The target is an RNA-binding S4 domain-containing protein from Synechococcaceae.

Target sequence: MSAPPLELGLFLKWVAAVDTGGQAKLIIQDGQVLLNGVVETRRRKKLTLGDRITWRGRTWVVGDPLS

Starting nanobody, numbered sequentially along the chain: QVQLVESGGGLVQAGGSLRLSCAASGRTSSISRMGWFRQAPGKERDIVAAISWGNGTAYYADSVKGRFTISRDNAKNTVYLQMNSLKPEDTAVYYCNALQILSGGRVVILSWGQGTQVTVSS

This is the structural model for those sequences.
Amino acid sequence: MSAPPLELGLFLKWVAAVDTGGQAKLIIQDGQVLLNGVVETRRRKKLTLGDRITWRGRTWVVGDPLS
Amino acid sequence: QVQLVESGGGLVQAGGSLRLSCAASGRTSSISRMGWFRQAPGKERDIVAAISWGNGTAYYADSVKGRFTISRDNAKNTVYLQMNSLKPEDTAVYYCNALQILSGGRVVILSWGQGTQVTVSS
């Protein structure tokens, strides 16, 4: 069994669930989210190790489970 | 190095209830949050509910608010999802997941469980 693809919308819901209030789709589509420093409007954008997601001055980095 | 085991799924009539459990083992001190996700056939996996390990703050997807309750057991590394007033649209495989939040904003997706099937008949 493999893990599902990690998409920007699901990631943001996961890491900032309370803070987003379930509004991750709208936040992303409004252009409030940066992916690696660039506005990303696609909630289904697939993330990879090391990607940096910034919202409201907070930055999350997709980490390696083994590092 | 966190292992997650889901249990509690099954077949239930609409309007019924089920309680899912997710037992964590291994390096459980690394867990920052645990959550329940679900995936119906032909659909993407989506978050259902999540709970912060430290303070117990919970999140619920709009589709389950008022019907589902996520909780944790203080004495152990187990998270529960109480599902009430079940509807056929809740039919899915339910997965547990854990994540670690580290300094500098680094987030590690620690583990996914193998899933437990919930089927709600009308």

All structures and outcomes here are computed, and none has been checked by experiment.

Is the L99Y, I109S variant predicted to bind less well than the starting design?

Result: Yes, less well. In the binder's CDR3 loop, Leu99 rests against target Trp14, while Ile109 grazes Trp14 and Pro65. The variant cannot be placed reliably, so contacts cannot show whether the bulkier tyrosine or the small, polar serine is responsible. The starting design stays.

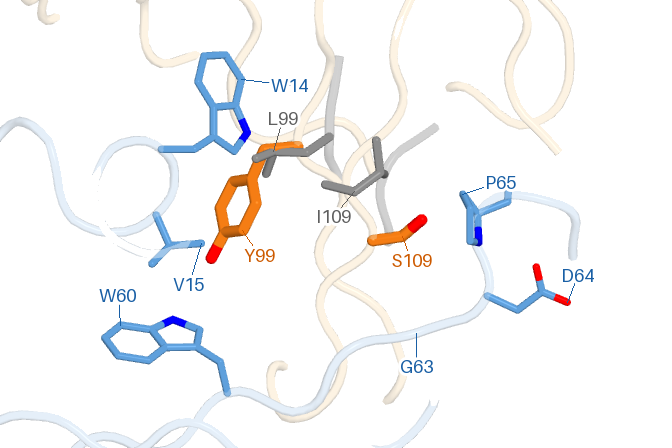
L99Y and I109S near target Trp14 and Pro65, with old side chains gray, new ones orange and target residues blue. Only one of the repeated predictions is pictured each time, with dashes for its possible hydrogen bonds; a bond that most other predictions lack is treated as absent in the text.

Is Y59S predicted to strengthen or weaken binding?

Result: Neither; predicted binding stays about the same. Tyr59 in CDR2 lies against target Ala17 and Gly22, whereas serine only brushes Ala17. The ring's contacts seem to contribute little, and the change is not kept.

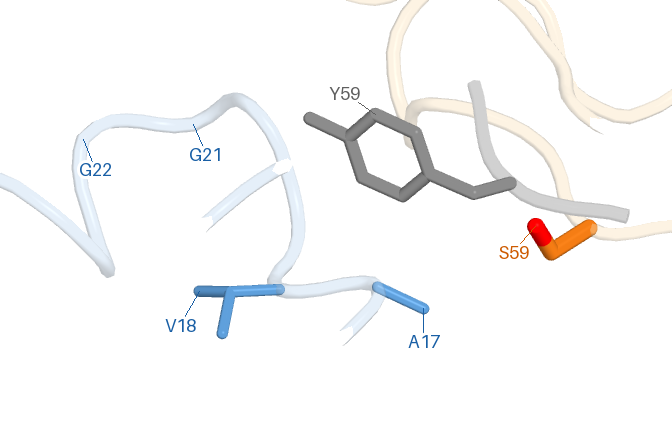
Y59S near target Ala17 and Gly22.

Would you classify the S52F, A98W variant as affinity-enhancing, affinity-reducing or neutral?

Result: Affinity-enhancing, as modelled. Ser52 in CDR2 has no lasting contact, but phenylalanine reaches the hydrophobic target Val18. In CDR3, Ala98 skims target Trp14, while tryptophan finds no stable partner. Binder Val108 also takes over from Val107 against target Phe11. The added nonpolar contact may help, though neither change is tested alone. Both are carried forward.

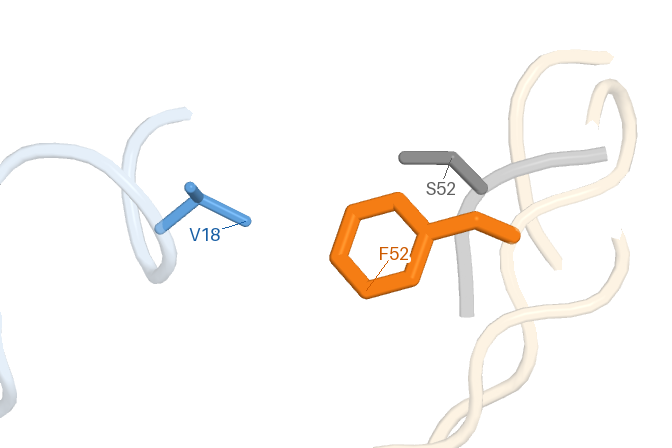
S52F with target Val18.

Does L110E with S111Y give better predicted affinity than the best design so far?

Result: No, far poorer. In CDR3, Leu110 sits against target Leu6 and Trp14, and Ser111 lightly touches Pro65. No dependable pose emerges for the variant. A charge beside those hydrophobic residues could be costly, as could the added bulk at 111. Both are discarded.

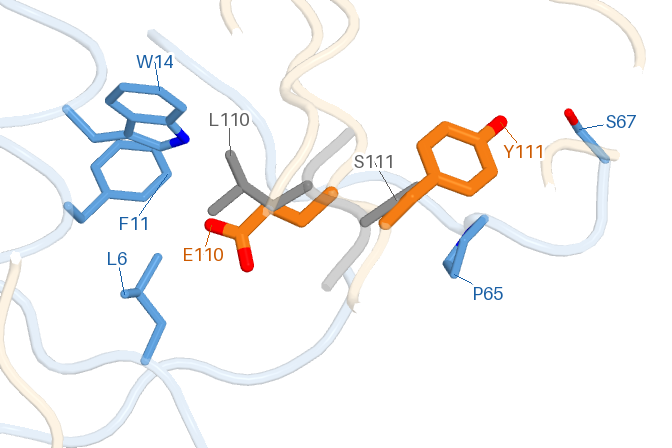
L110E and S111Y near target Leu6, Trp14 and Pro65.

Tighter or looser predicted binding after R106I and L110G?

Result: Tighter. In CDR3, Arg106 makes a backbone hydrogen bond with target Val61, which Ile106 merely grazes. Gly110 gives up leucine's contacts with target Leu6 and Trp14 and just brushes Pro4. The pose shifts: binder Gly105 now bonds to the target's Val61 backbone, and Val107 meets its Phe11 and Val15. Glycine's flexibility may let the loop settle better, but the two changes cannot be separated. Both are kept.

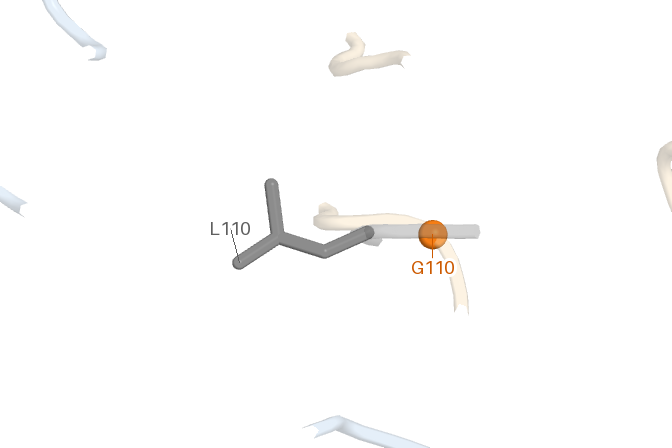
L110G, with the old binder laid onto the new pose and no target residue close enough to draw.

If R33N were made, would you expect a stronger or weaker binder?

Result: Neither; the prediction is comparable to before. Arg33 in CDR1 lies against target Trp14 and hydrogen-bonds to its backbone. Asparagine also bonds to Trp14 and touches Val18, suggesting that a neutral polar group can serve here. Arg33 stays.

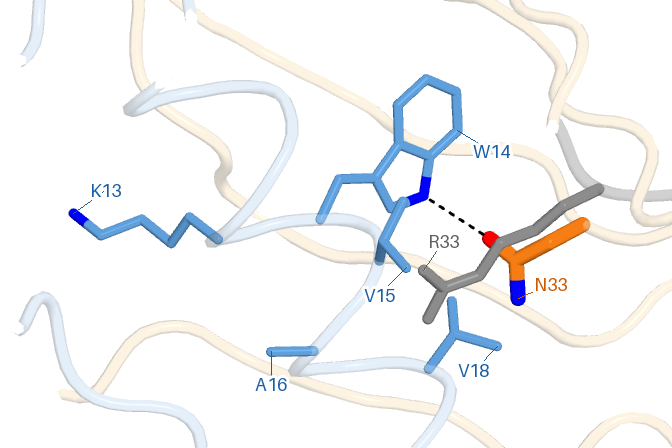
R33N near target Trp14 and Val18.

Is the L99V, G105N variant predicted to bind less well than the best design so far?

Result: Yes, less well. Binder Val99 still contacts target Trp14. Asn105 keeps the backbone bond to target Val61, adds hydrogen bonds to Arg58 and the Thr59 backbone, and meets Trp60. Binder Gln1 loses target Leu66, but the contacts do not clearly explain the decline. Neither change is kept.

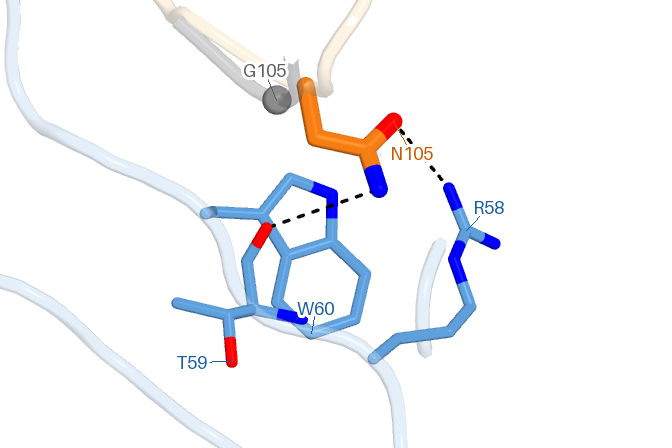
G105N with target Arg58, Thr59 and Trp60.

Is M34L predicted to strengthen or weaken binding?

Result: Neither; predicted binding hardly moves. At this CDR1 position, methionine and leucine both only skim target Trp14, so exchanging these similar hydrophobic residues probably matters little. Met34 stays.

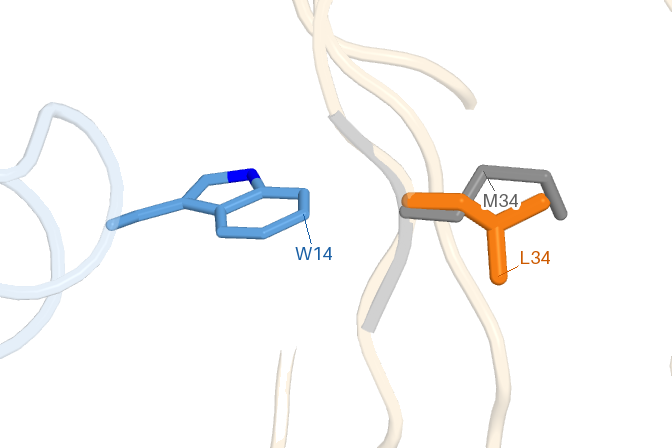
M34L beside target Trp14.

Would you classify the R33Y, I106D variant as affinity-enhancing, affinity-reducing or neutral?

Result: Strongly affinity-reducing, as modelled. The variant replaces binder Arg33, which bonds to the target's Trp14 backbone, and puts a charge at 106, beside target Val61 and Gly63. Its pose is uncertain, leaving the cause open. Both changes are dropped.

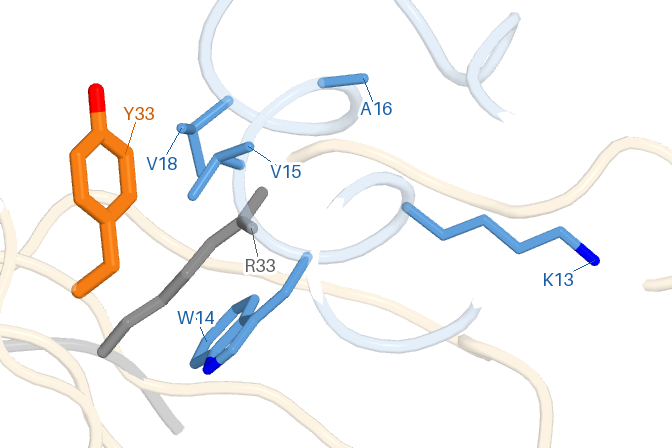
R33Y near target Lys13, Trp14 and Val15.

Does W98Y give better predicted affinity than the best design so far?

Result: No, about equal. Binder Trp98 has only a glancing contact with target Trp14, and tyrosine brushes Trp14 and Pro65. Either ring seems acceptable in this marginal role. Trp98 stays.

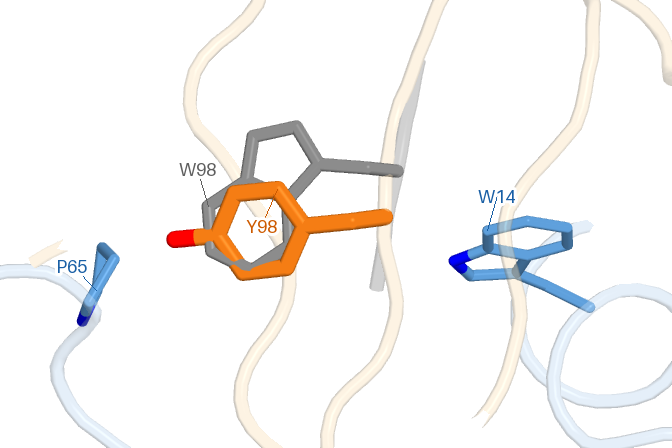
W98Y near target Trp14 and Pro65.

Tighter or looser predicted binding after V107T and I109V?

Result: Looser. Binder Val107 nestles against target Phe11, Val15 and Trp60. Threonine, similar in shape but polar, loses those contacts while keeping the backbone bonds to Val61 and Gly63. Shortening binder Ile109 to valine retains target Leu6 but loses Phe11 and Trp14. Together, the changes probably leave this hydrophobic surface less well covered, and neither is kept.

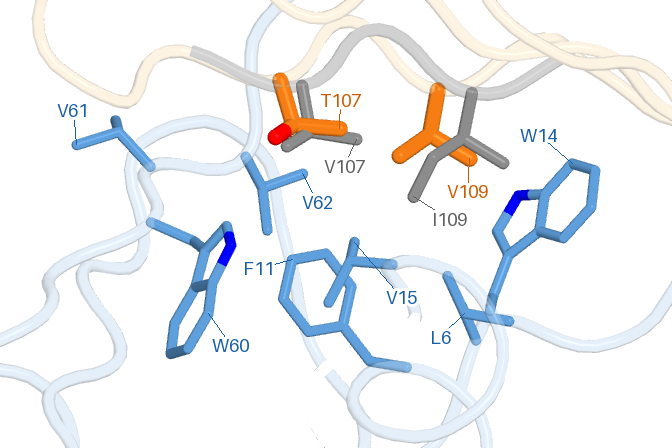
V107T and I109V near target Leu6, Phe11, Trp14, Val15 and Trp60.

If R33F and L99W were made, would you expect a stronger or weaker binder?

Result: Much weaker, by prediction. Binder Arg33 and Leu99 both lean on target Trp14. Two large rings might crowd it, and phenylalanine cannot supply arginine's hydrogen bond, but there is no trustworthy pose to confirm either idea. Both changes are discarded.

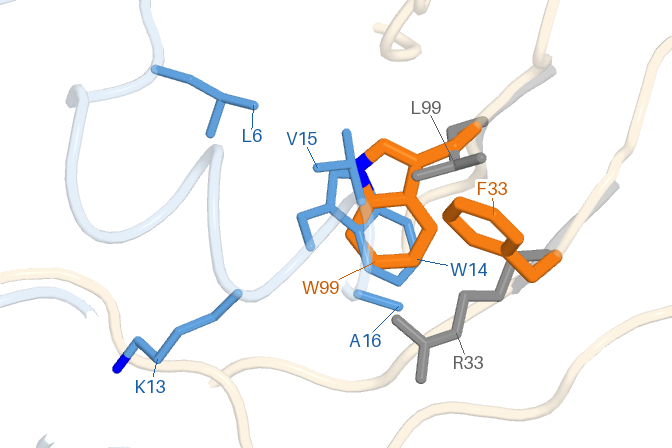
R33F and L99W near target Trp14 and Val15, with the variant laid onto the earlier design's pose.

Is the R33H, G105I variant predicted to bind less well than the best design so far?

Result: Yes, far less well. Histidine replaces the arginine bonded to the target's Trp14 backbone, and isoleucine replaces the glycine paired with its Val61. The variant has no well-defined placement. A ring may fit poorly at 33, or a branched side chain may strain the loop at 105. Neither is kept.

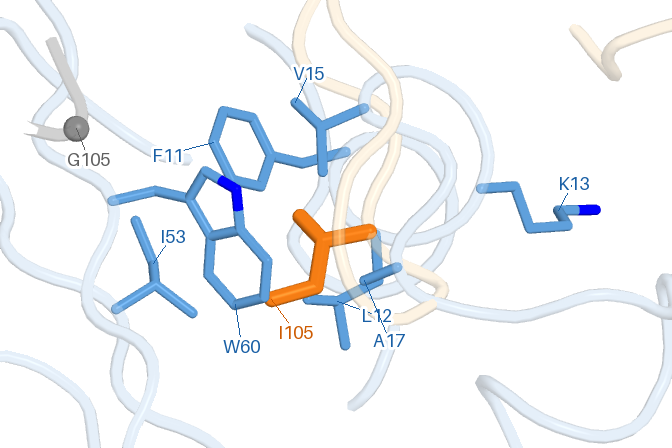
R33H and G105I, with G105I shown near target Phe11, Val15 and Trp60 and the variant laid onto the earlier design's pose.

Is the L99I, G105S variant predicted to strengthen or weaken binding?

Result: Predicted to weaken it. Binder Ile99 keeps the contact with target Trp14, but Ser105 loses the backbone bond to Val61 and only grazes Thr59 and Trp60. That loss may matter. However, L99V with G105N keeps the bond and also declines, so branching near the backbone at 99 is another candidate. Both changes are dropped.

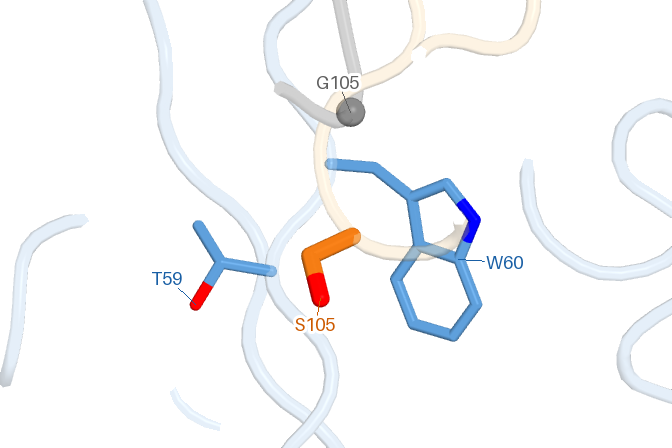
G105S near target Thr59 and Trp60.

Would you classify the G105D, S111D variant as affinity-enhancing, affinity-reducing or neutral?

Result: Neutral, as modelled. Binder Asp105 keeps the backbone bond to target Val61, forms a salt bridge with Arg58 and touches Trp60. Asp111 loses serine's faint contact with target Pro4. Glycine therefore seems not to be essential at 105, but the pair brings no net gain and is not kept.

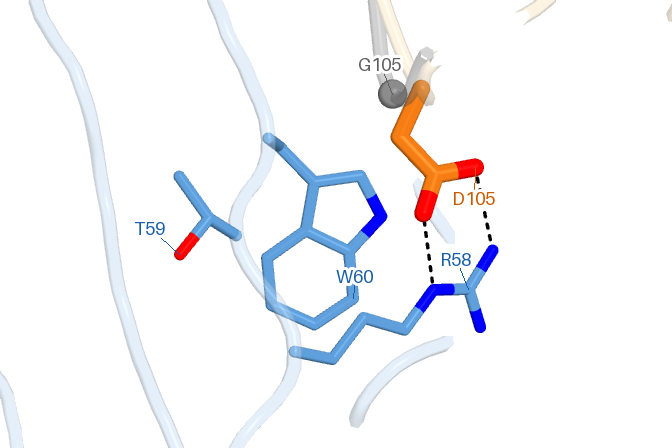
G105D with target Arg58, Thr59 and Trp60.

Does I109W give better predicted affinity than the best design so far?

Result: Yes, far better. Binder Ile109 contacts target Leu6, Phe11 and Trp14. Tryptophan keeps these, extends to Ala3, Pro4, Leu47 and Val62, and hydrogen-bonds to the Pro4 backbone. Binder Trp112 also gains a bond to the target's Pro5 backbone. The broad indole ring appears to fill a hydrophobic hollow that isoleucine only partly occupies. This single change is carried forward.

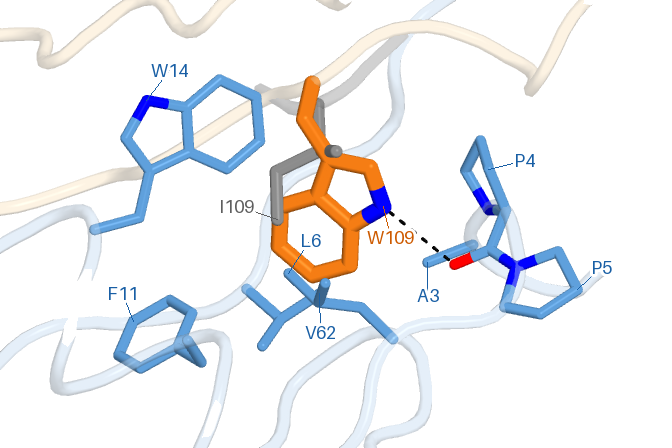
I109W among target Ala3, Pro4, Leu6, Phe11, Trp14 and Val62.

Tighter or looser predicted binding after V107F and V108N?

Result: Much looser. Binder Phe107 keeps its backbone bonds and reaches target Leu6 and Val62, but loses Val15. Asn108 bonds to the target's Asp64 backbone but loses Pro65. Meanwhile, binder Trp109 loses target Phe11 and its bond to Pro4, and Trp112 loses its bond to Pro5. Phenylalanine may compete with Trp109 for space, though asparagine could also contribute. Both valines stay.

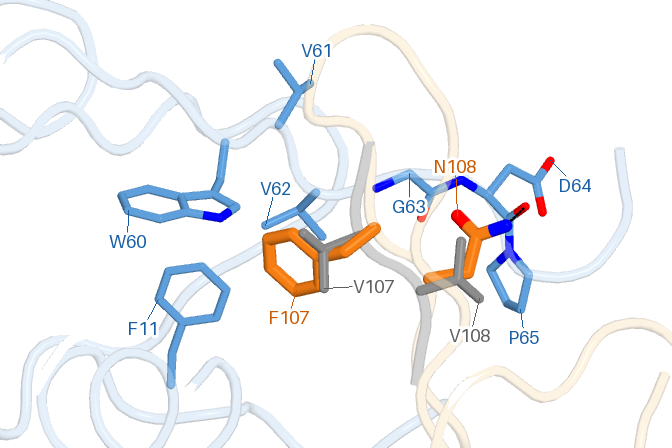
V107F and V108N near target Phe11, Trp60, Val62, Asp64 and Pro65.

If S32N were made, would you expect a stronger or weaker binder?

Result: Neither; predicted binding is comparable. Neither side chain at this CDR1 position makes lasting contact with the target, which probably explains the indifference. Ser32 stays.

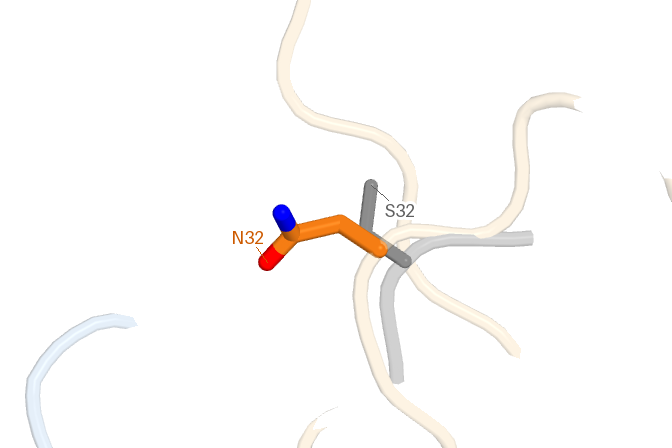
S32N, with no target residue close enough to draw.

Is the W53I, Y59S variant predicted to bind less well than the best design so far?

Result: No, it is predicted to bind better. In CDR2, neither Trp53 nor Ile53 holds a contact with the target, and Ser59 loses tyrosine's slight touch on target Ala17. The contacts do not explain the gain. Y59S alone is neutral in an earlier design, which hints at W53I, but the background differs. Both are kept.

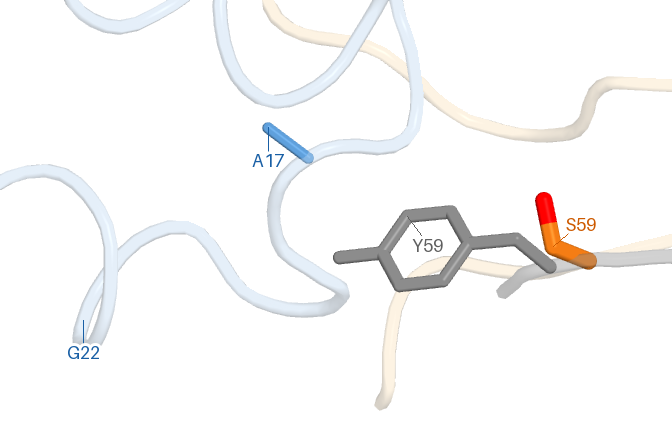
Y59S near target Ala17 and Gly22.

The best design overall carries S52F, W53I, Y59S, A98W, R106I, W109 from the I109W change, and L110G. It has a confidently modelled interface and is predicted to bind far better than the starting design.

Final sequence: QVQLVESGGGLVQAGGSLRLSCAASGRTSSISRMGWFRQAPGKERDIVAAIFIGNGTASYADSVKGRFTISRDNAKNTVYLQMNSLKPEDTAVYYCNWLQILSGGIVVWGSWGQGTQVTVSS

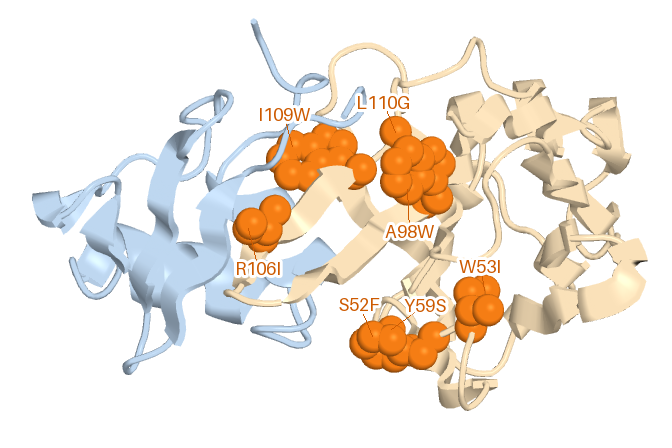
The whole final complex, with the target pale blue, the binder pale orange and side chains that differ from the start as orange spheres.

The predictions favor a binder that covers the target's hydrophobic surface with CDR3. The clearest preference is tryptophan at binder position 109, which ends up against target Ala3, Pro4, Leu6, Phe11 and Val62 and bonds to the Pro4 backbone. Beside it, compact, nonpolar valines suit 107, against target Phe11, Val15 and Trp60, and 108, against Gly63 to Pro65. Binder positions 105 and 107 pair with the target's backbone at Val61 and Gly63, and glycine or aspartate appears workable at 105.

Target Trp14 is the other center of the interface, surrounded by binder Leu99, the framework's Phe37 and Ile47, and a hydrogen-bonding side chain at 33, either arginine or asparagine. The framework also supplies salt bridges, from Glu44 to target Arg43 and Arg44 and from Asp46 to target Lys13, though these go untested. Phe52 and Gly110 belong to favorable pairs, without individual credit.

The predictions argue against rings at 33, replacing Leu99, polar or bulky residues at 107, smaller residues at 109, and acidic residues at 106 or 110. Each of these warnings comes from paired changes, so all are less certain than the preference for Trp109.